Client: The target is a DUF1858 domain-containing protein from Porphyromonas: MTDTTPLLITPETKVGTMLDRYPELIDTLVSLSDRYRNLTNPILRKSVAPRTPLKLAAQMGGVDLALLVNTLRQAVGQPLLDLPK

The starting nanobody is: EVQLVESGGGVVQPGGSLRLSCAASGFTFSSYDMYWYRQAAGIERELIASISPEGETHYVDSVKGRFTISRDNSENTMYLQMNSLRAEDTGLYYCAKVRYEDLLYALLFFPESLVWGQGTLVTVSS

Predicted starting complex, target first:
């Protein structure tokens, strides 16, 4: 039996931490906004993304926070959140 | 006023070395992550190296092992030591920082909103 503990994706989740656990989500992010393409740069992935919560990524990417978080959660099979504005 | 001034560029042969400097003024240098970008003709600026206030460094693969970023907070200066230079390293080299420290993530979204120097030219040719 494999005990897997998923990283829960919330507005406070750091982009770098999420992409380390679920690297496939880079494509999901880019599909939501071209502004996320810079996450393919290894310097930004390693030095800035670990310090960037999803709530800031939503603001700076021009993506609704609830849409961002729940699209990512759905992509990895997590239940959707009822997020405030 | 914030200023970044790059220097140390020049013409070198393949396999040669150069040391670039970025003199900083008008802000608390020791509080900011600092970055080196380079730009070959007809190509977008490429982020190639970073250094945190604490001295943690990151590099893209194309320069890792050949280039060393460093900083001297007492002199408000960042450096790029470039060794084993290749023709493909030819270009303008820029230092950069985010405009304000709470905008660190700006590098993910708006690289044009960074504070840039004027660049220093590196030409690697035989």
């Amino acid at each position: 039996m494999t005990d897997t503990t998923p990283l829960l994706i919330t507005p406070e989740t750091k982009v770098g931490t999420m992409l380390d656990r679920y690297p496939e989500l880079i494509d999901t992010l880019v599909s939501l906004s071209d502004r996320y393409r810079n996450l393919t740069n290894p310097i930004l992935r390693k030095s800035v993304a670990p310090r960037t919560p999803l709530k800031l990524a939503a603001q700076m990417g021009g993506v609704d926070l609830a849409l961002l978080v729940n699209t990512l959660r759905q992509a990895v099979g997590q239940p959707l959140l009822d997020l405030p504005k | 006023e914030v200023q970044l001034v790059e220097s140390g560029g020049g013409v070198v042969q393949p396999g040669g070395s150069l040391r670039l400097s970025c003199a900083a003024s008008g802000f608390t240098f020791s509080s900011y992550d600092m970055y080196w970008y380079r730009q070959a003709a007809g190509i977008e600026r490429e982020l190639i190296a970073s250094i945190s206030p604490e001295g943690e460094t990151h590099y893209v693969d194309s320069v890792k092992g050949r280039f060393t970023i460093s900083r001297d907070n007492s002199e408000n200066t960042m450096y790029l030591q470039m060794n084993s230079l290749r023709a493909e390293d030819t270009g303008l080299y820029y230092c950069a920082k985010v405009r304000y420290e709470d905008l660190l993530y700006a590098l993910l979204f708006f690289p044009e909103s960074l504070v840039w120097g004027q660049g220093t030219l590196v030409t690697v040719s035989s």

Where do they meet?

Consultant: At a mostly helical site. Numbering each chain sequentially, without an antibody scheme, the nanobody's framework and CDR2 sit against target Ile43, while CDR3 covers target Tyr36, Leu39, Leu44, Val48 and Met60. Target Arg35, Lys46 and Arg51 add positive charge. Every structure and effect here is a computed prediction, not a measurement.

Client: The first round is Phe109Leu in CDR3, where the ring touches target Tyr36, Ala57, Met60 and Gly61. Does it gain binding?

Consultant: No, predicted binding is about the same, so the start remains our baseline. Leucine keeps only target Met60, and binder His58 loses target Ser47. A smaller hydrophobic residue apparently suffices.

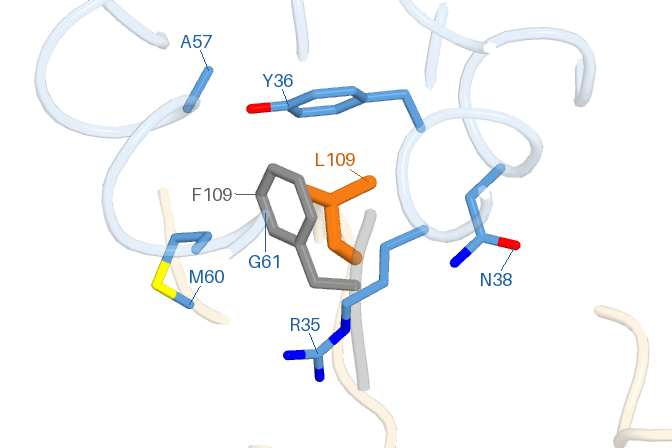
Phe109Leu near target Tyr36, Ala57 and Met60, with the old side chain gray, the new one orange and target residues blue. Dashes in these pictures mark polar contacts in a single prediction; the text goes by what most predictions agree on, which may be fewer bonds.

Client: Tyr105Leu and Phe109Val change that ring and a CDR3 tyrosine resting on target Thr52 and Leu56. Tighter or looser?

Consultant: Looser, by prediction, with no reliable pose. Shrinking both aromatics may remove too much packing, though neither mutation is isolated.

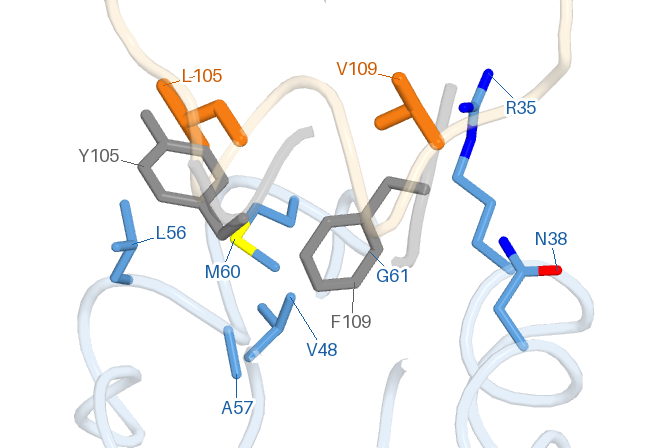
Tyr105Leu and Phe109Val near target Leu56, Ala57 and Met60.

Client: Tyr59Gln alters a CDR2 residue grazing target Ile43, while Phe109Glu replaces the ring on target Met60. How does affinity change?

Consultant: Predicted affinity falls, and the placement becomes uncertain. Burying glutamate's charge in a nonpolar patch is a plausible cost, but Tyr59Gln may contribute.

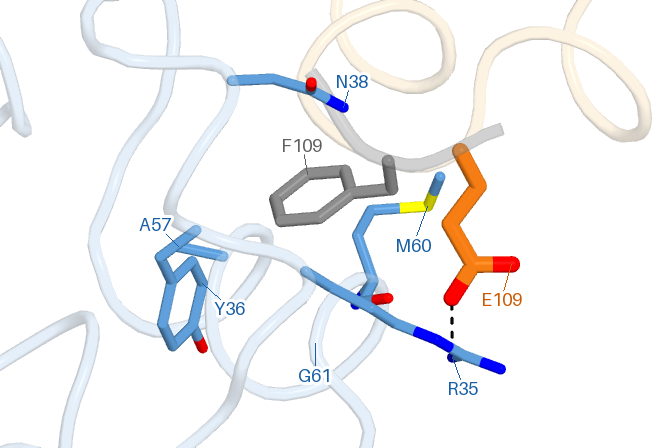
Phe109Glu near target Tyr36, Ala57 and Met60.

Client: Phe109Asp replaces the same ring, and Pro111Asn a CDR3 proline brushing target Asn38. Do they undermine the baseline?

Consultant: Yes, modelled binding weakens, without a dependable pose. Aspartate probably suits the patch poorly, and losing proline could loosen the loop.

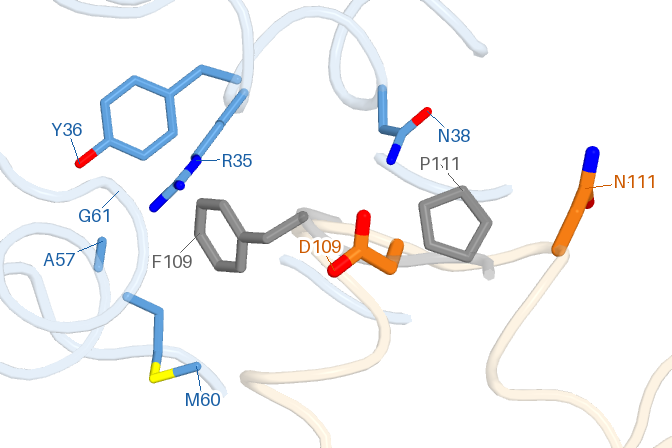
Phe109Asp and Pro111Asn near target Tyr36, Asn38 and Met60.

Client: In CDR1, Tyr35 only just reaches target Val48. What is the effect of Tyr35Val?

Consultant: Unfavourable: predicted binding suffers, and no clear pose emerges. So faint a contact doesn't explain this; the tyrosine may support the nanobody's own loops.

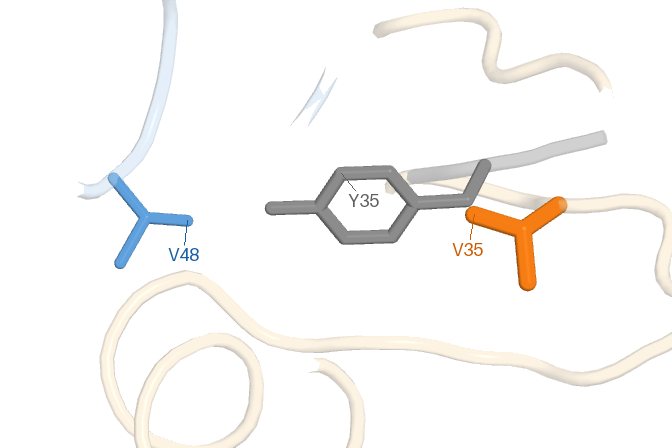
Tyr35Val near target Val48.

Client: Is Tyr105Asp, replacing the ring on target Thr52 and Leu56, a gain?

Consultant: No, it is predicted to be neutral and isn't kept. Aspartate instead forms a salt bridge with target Arg51, which may offset the lost packing.

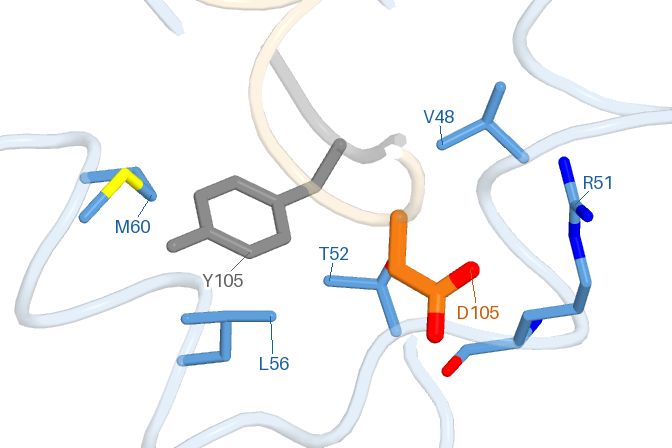
Tyr105Asp near target Arg51, Thr52 and Leu56.

Client: Asp33Gln changes CDR1's salt-bridge partner for target Arg51, alongside Phe109Leu at the target's Met60 patch. Tighter or looser?

Consultant: Predicted to be looser, with the pose unresolved. Since Phe109Leu alone is tolerated, suspicion falls on Asp33Gln or the combination; the charge pair may matter in this baseline.

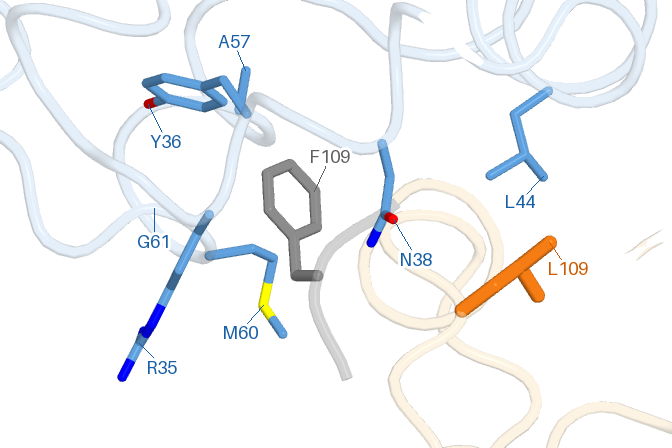
Phe109Leu near target Tyr36 and Met60, with the variant laid onto the earlier design's pose.

Client: Phe109Leu now accompanies Leu104Phe, at a CDR3 leucine touching target Val48 and Arg51. What happens to affinity?

Consultant: Predicted affinity holds steady, and the baseline stays. Phe104 merely skims target Arg51, while binder Leu109 takes up target Leu44 and binder Leu108 lets it go. The loop seems able to repack.

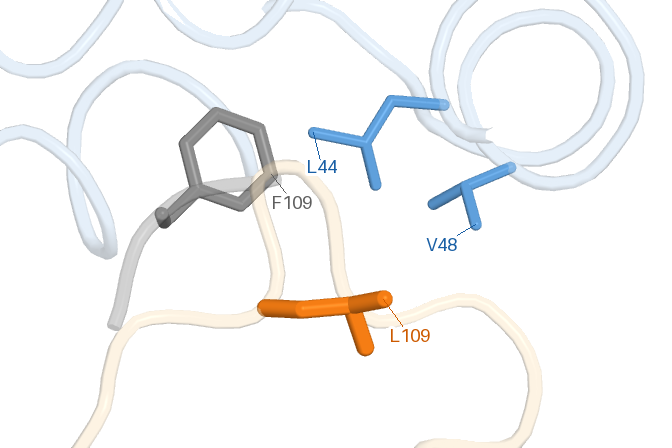
Phe109Leu near target Leu44 and Val48, with the old binder laid onto the new pose.

Client: Leu107Trp and Pro111Ile alter CDR3 residues that respectively rest on target Leu44 and graze target Asn38. Do they undermine binding?

Consultant: Yes, according to the prediction, which offers no trustworthy pose. Tryptophan's bulk or the missing proline could distort the loop.

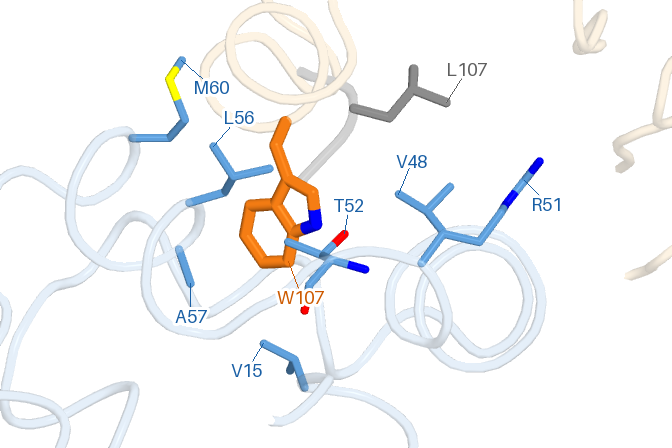
Leu107Trp near target Val48, Thr52 and Leu56, with the variant laid onto the earlier design's pose.

Client: How about Leu104His with Leu108Thr? Leu104 touches target Val48 and Arg51; Leu108, also in CDR3, touches target Leu39, Leu44, Val48 and Thr52.

Consultant: Neutral: expected binding is much the same, and neither is kept. His104 has no lasting contact, and Thr108 only brushes target Leu44 and Val48. The contacts don't explain this tolerance.

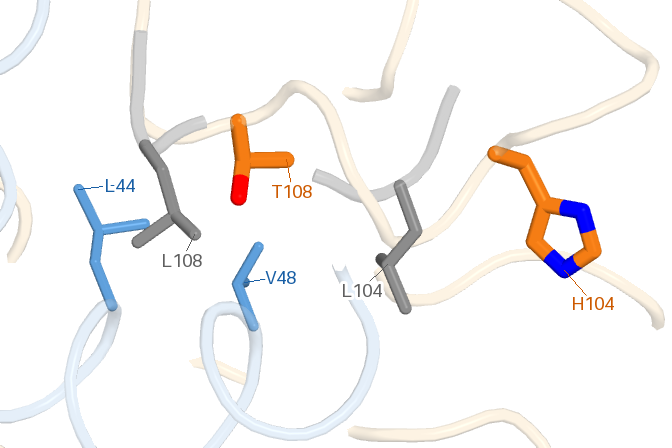
Leu104His and Leu108Thr near target Leu44 and Val48, with the old binder laid onto the new pose.

Client: Asp33Asn and Leu107Pro change the residues that bridge to target Arg51 and lean on target Leu44. Is that a gain?

Consultant: No, it loses predicted binding, and the docking is uncertain. Removing the charge, constraining the loop, or both together could be responsible.

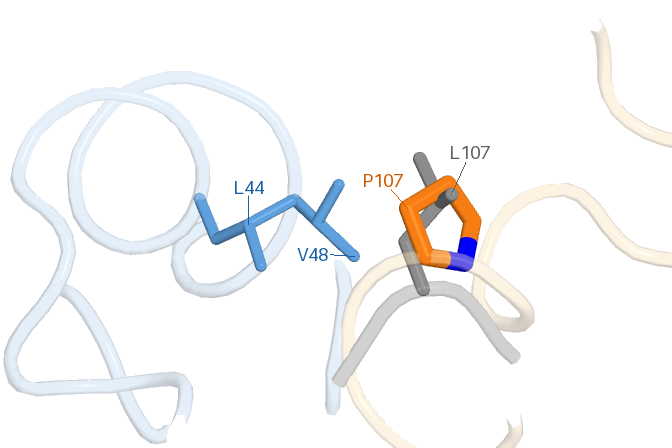
Leu107Pro near target Leu44 and Val48.

Client: His58Lys changes a CDR2 residue against target Ile43, Lys46 and Ser47; Arg99Pro changes a CDR3 residue without steady contact. Tighter or looser?

Consultant: Tighter in the prediction, making this the new baseline. Lys58 touches target Ile43 and Lys46, while Pro99 stays off the target. Binder Leu108 gains target Asn38, and binder Asp33 loses its salt bridge. Proline may reshape CDR3, but neither mutation can be credited alone.

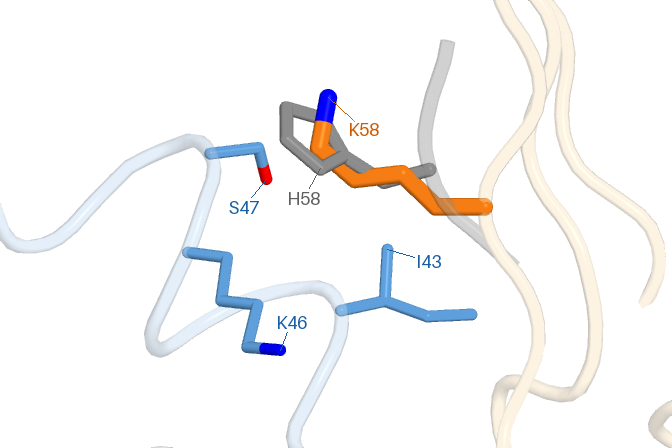
His58Lys near target Ile43, Lys46 and Ser47.

Client: Leu107 still touches target Leu44, and Phe109 now meets target Tyr36, Thr52, Ala57 and Met60. How does affinity respond to Leu107Met with Phe109Asp?

Consultant: Predicted affinity falls sharply, leaving no credible pose. Methionine's share is unknown, but every variant with an acid at binder position 109 fares worse, suggesting the patch resists charge.

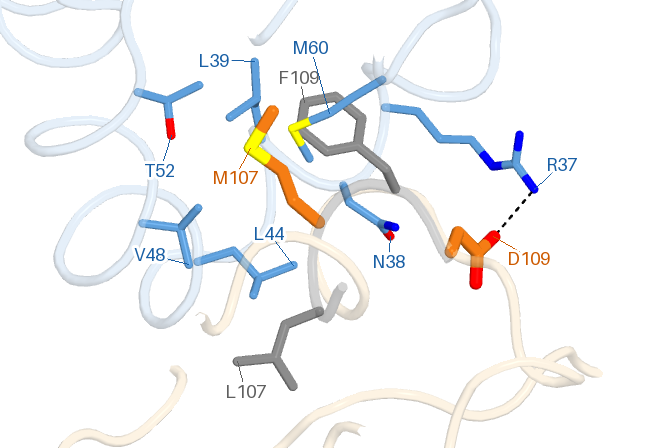
Leu107Met and Phe109Asp near target Leu44, Thr52 and Met60.

Client: Does Leu107Pro alone, at that contact with target Leu44, undermine the baseline?

Consultant: No, it is predicted to build on it and is carried forward. Proline keeps target Leu44, binder Leu108 loses it, and binder Leu104 gains target Arg51. Proline may preorganise the loop, so the earlier loss could reflect Asp33Asn or the different background.

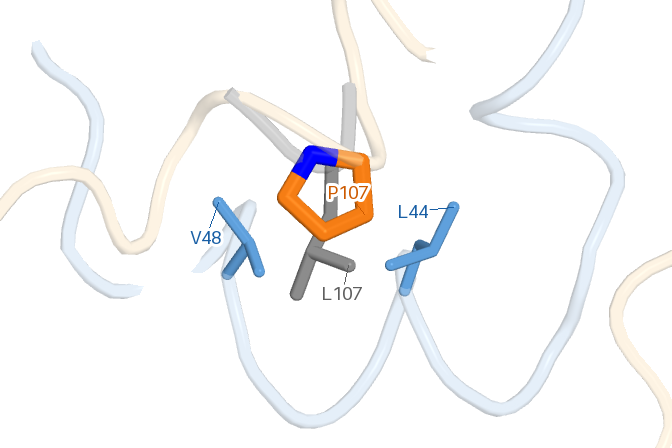
Leu107Pro near target Leu44 and Val48.

Client: Ala106 in CDR3 has no regular contact with the target. Does Ala106Leu gain binding?

Consultant: Yes, it gains predicted binding and becomes the baseline. Leucine makes no steady contact either, and binder Leu104 loses target Arg51. Contacts don't account for the gain; better packing within the nanobody might.

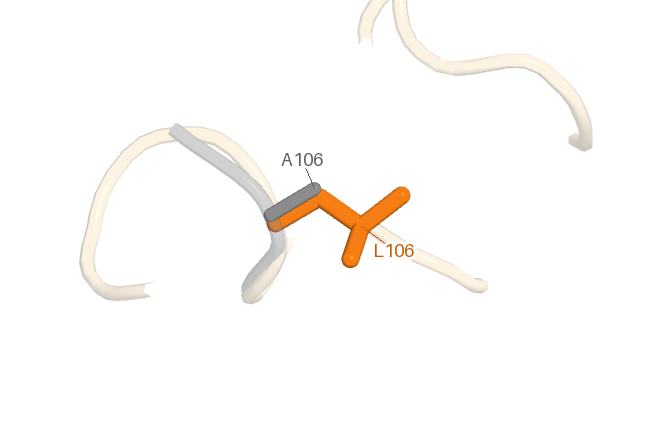
Ala106Leu, with no target residue close enough to be drawn.

Client: Leu108 now touches target Asn38, Leu39 and Val48, with a backbone hydrogen bond to that asparagine. CDR3's Phe110 lies against target Arg35 and Met60. Is Leu108Asp with Phe110Trp tighter or looser?

Consultant: Looser, as modelled, and the pose shifts. Trp110 hydrogen-bonds to target Arg35's backbone and spreads onto target Tyr36, Ala57 and Gly61, while binder Leu106 reaches target Leu39 and Val48. But Asp108 disengages, and other losses include the salt bridge from framework Glu44 to target Arg37. Charge at a hydrophobic contact may be the cause, though tryptophan could also displace the loop.

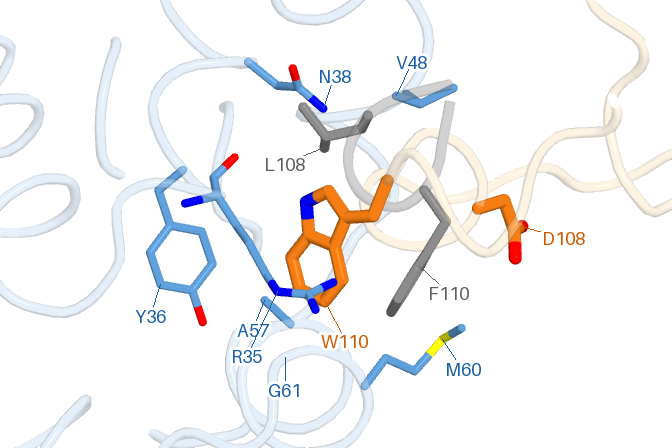
Leu108Asp and Phe110Trp near target Arg35, Asn38, Val48 and Met60.

Client: Phe109Val and Phe110Asp replace both rings on target Met60, where Phe109 also makes a backbone hydrogen bond to target Arg35. What happens to affinity?

Consultant: Predicted affinity drops steeply, with no convincing pose. A small branched residue and an acid probably cannot cover the patch as two aromatics do.

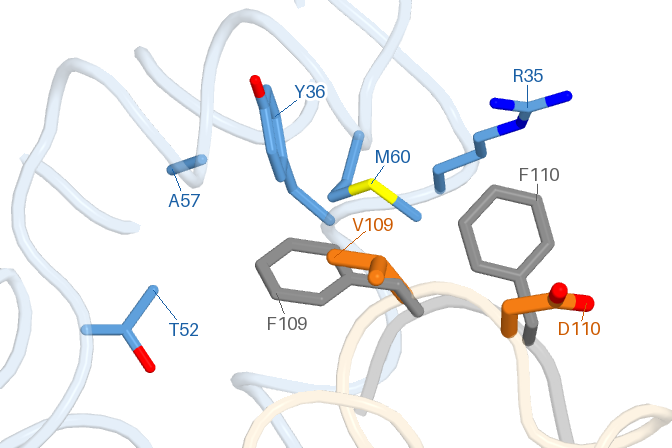
Phe109Val and Phe110Asp near target Arg35, Tyr36 and Met60.

Client: Asp33 now lacks a steady contact, and Lys58 touches target Ile43, Lys46 and Ser47. Do Asp33Asn and Lys58Ile undermine the baseline?

Consultant: No, predicted binding keeps pace, so the baseline stands. Asn33 stays disengaged, and Ile58 retains target Ile43 and Lys46. Binder position 58 seems to supply packing more than charge, and Asp33 has no bridge left to lose.

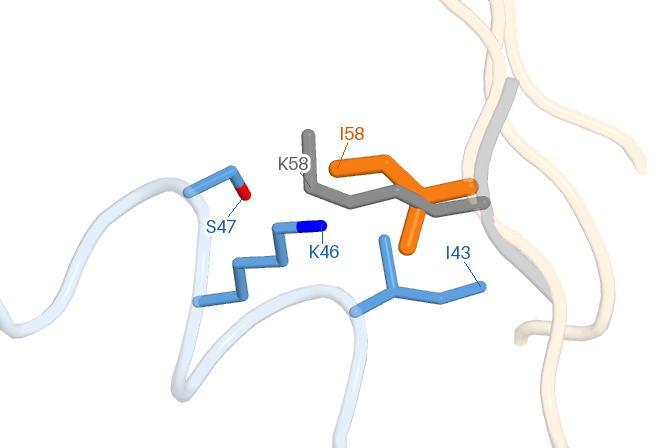
Lys58Ile near target Ile43, Lys46 and Ser47.

Client: Which design is best overall?

Consultant: The one carrying His58Lys, Arg99Pro, Ala106Leu and Leu107Pro, predicted to bind far better than the start through a confidently modelled interface: EVQLVESGGGVVQPGGSLRLSCAASGFTFSSYDMYWYRQAAGIERELIASISPEGETKYVDSVKGRFTISRDNSENTMYLQMNSLRAEDTGLYYCAKVPYEDLLYLPLFFPESLVWGQGTLVTVSS

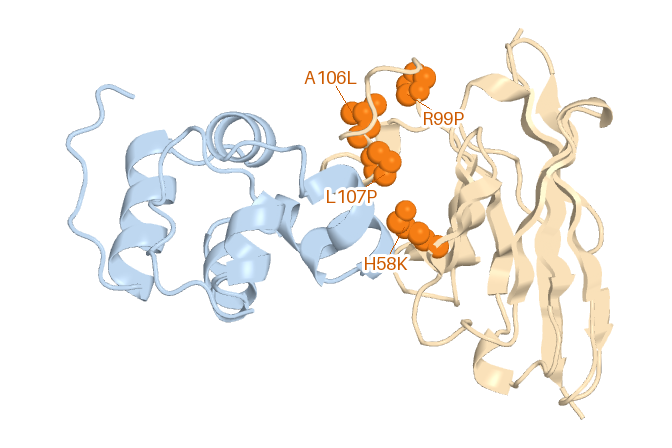
The final complex, target pale blue and binder pale orange, with side chains that differ from the start as orange spheres.

Client: What does this target want from a binder?

Consultant: The predictions favor a hydrophobic CDR3: Leu108 on target Leu39 and Val48, Phe109 on target Tyr36, Ala57 and Met60, and Phe110 on target Arg35 and Met60. Binder Leu47, Lys58 and Val60 gather around target Ile43, while binder Glu44 and Glu112 pair with target Arg37 and Arg35, respectively. They also favor binder Pro107 and Leu106, perhaps for loop shape, and Lys58 together with Pro99.

They tolerate some change at binder positions 104 and 105, and leucine at 109. They disfavor valine for binder Tyr35, and variants with acids at binder positions 108 to 110 or valine at 109, although those CDR3 warnings all come from paired mutations. Acids seem best placed beside the target's arginines, away from its nonpolar patches.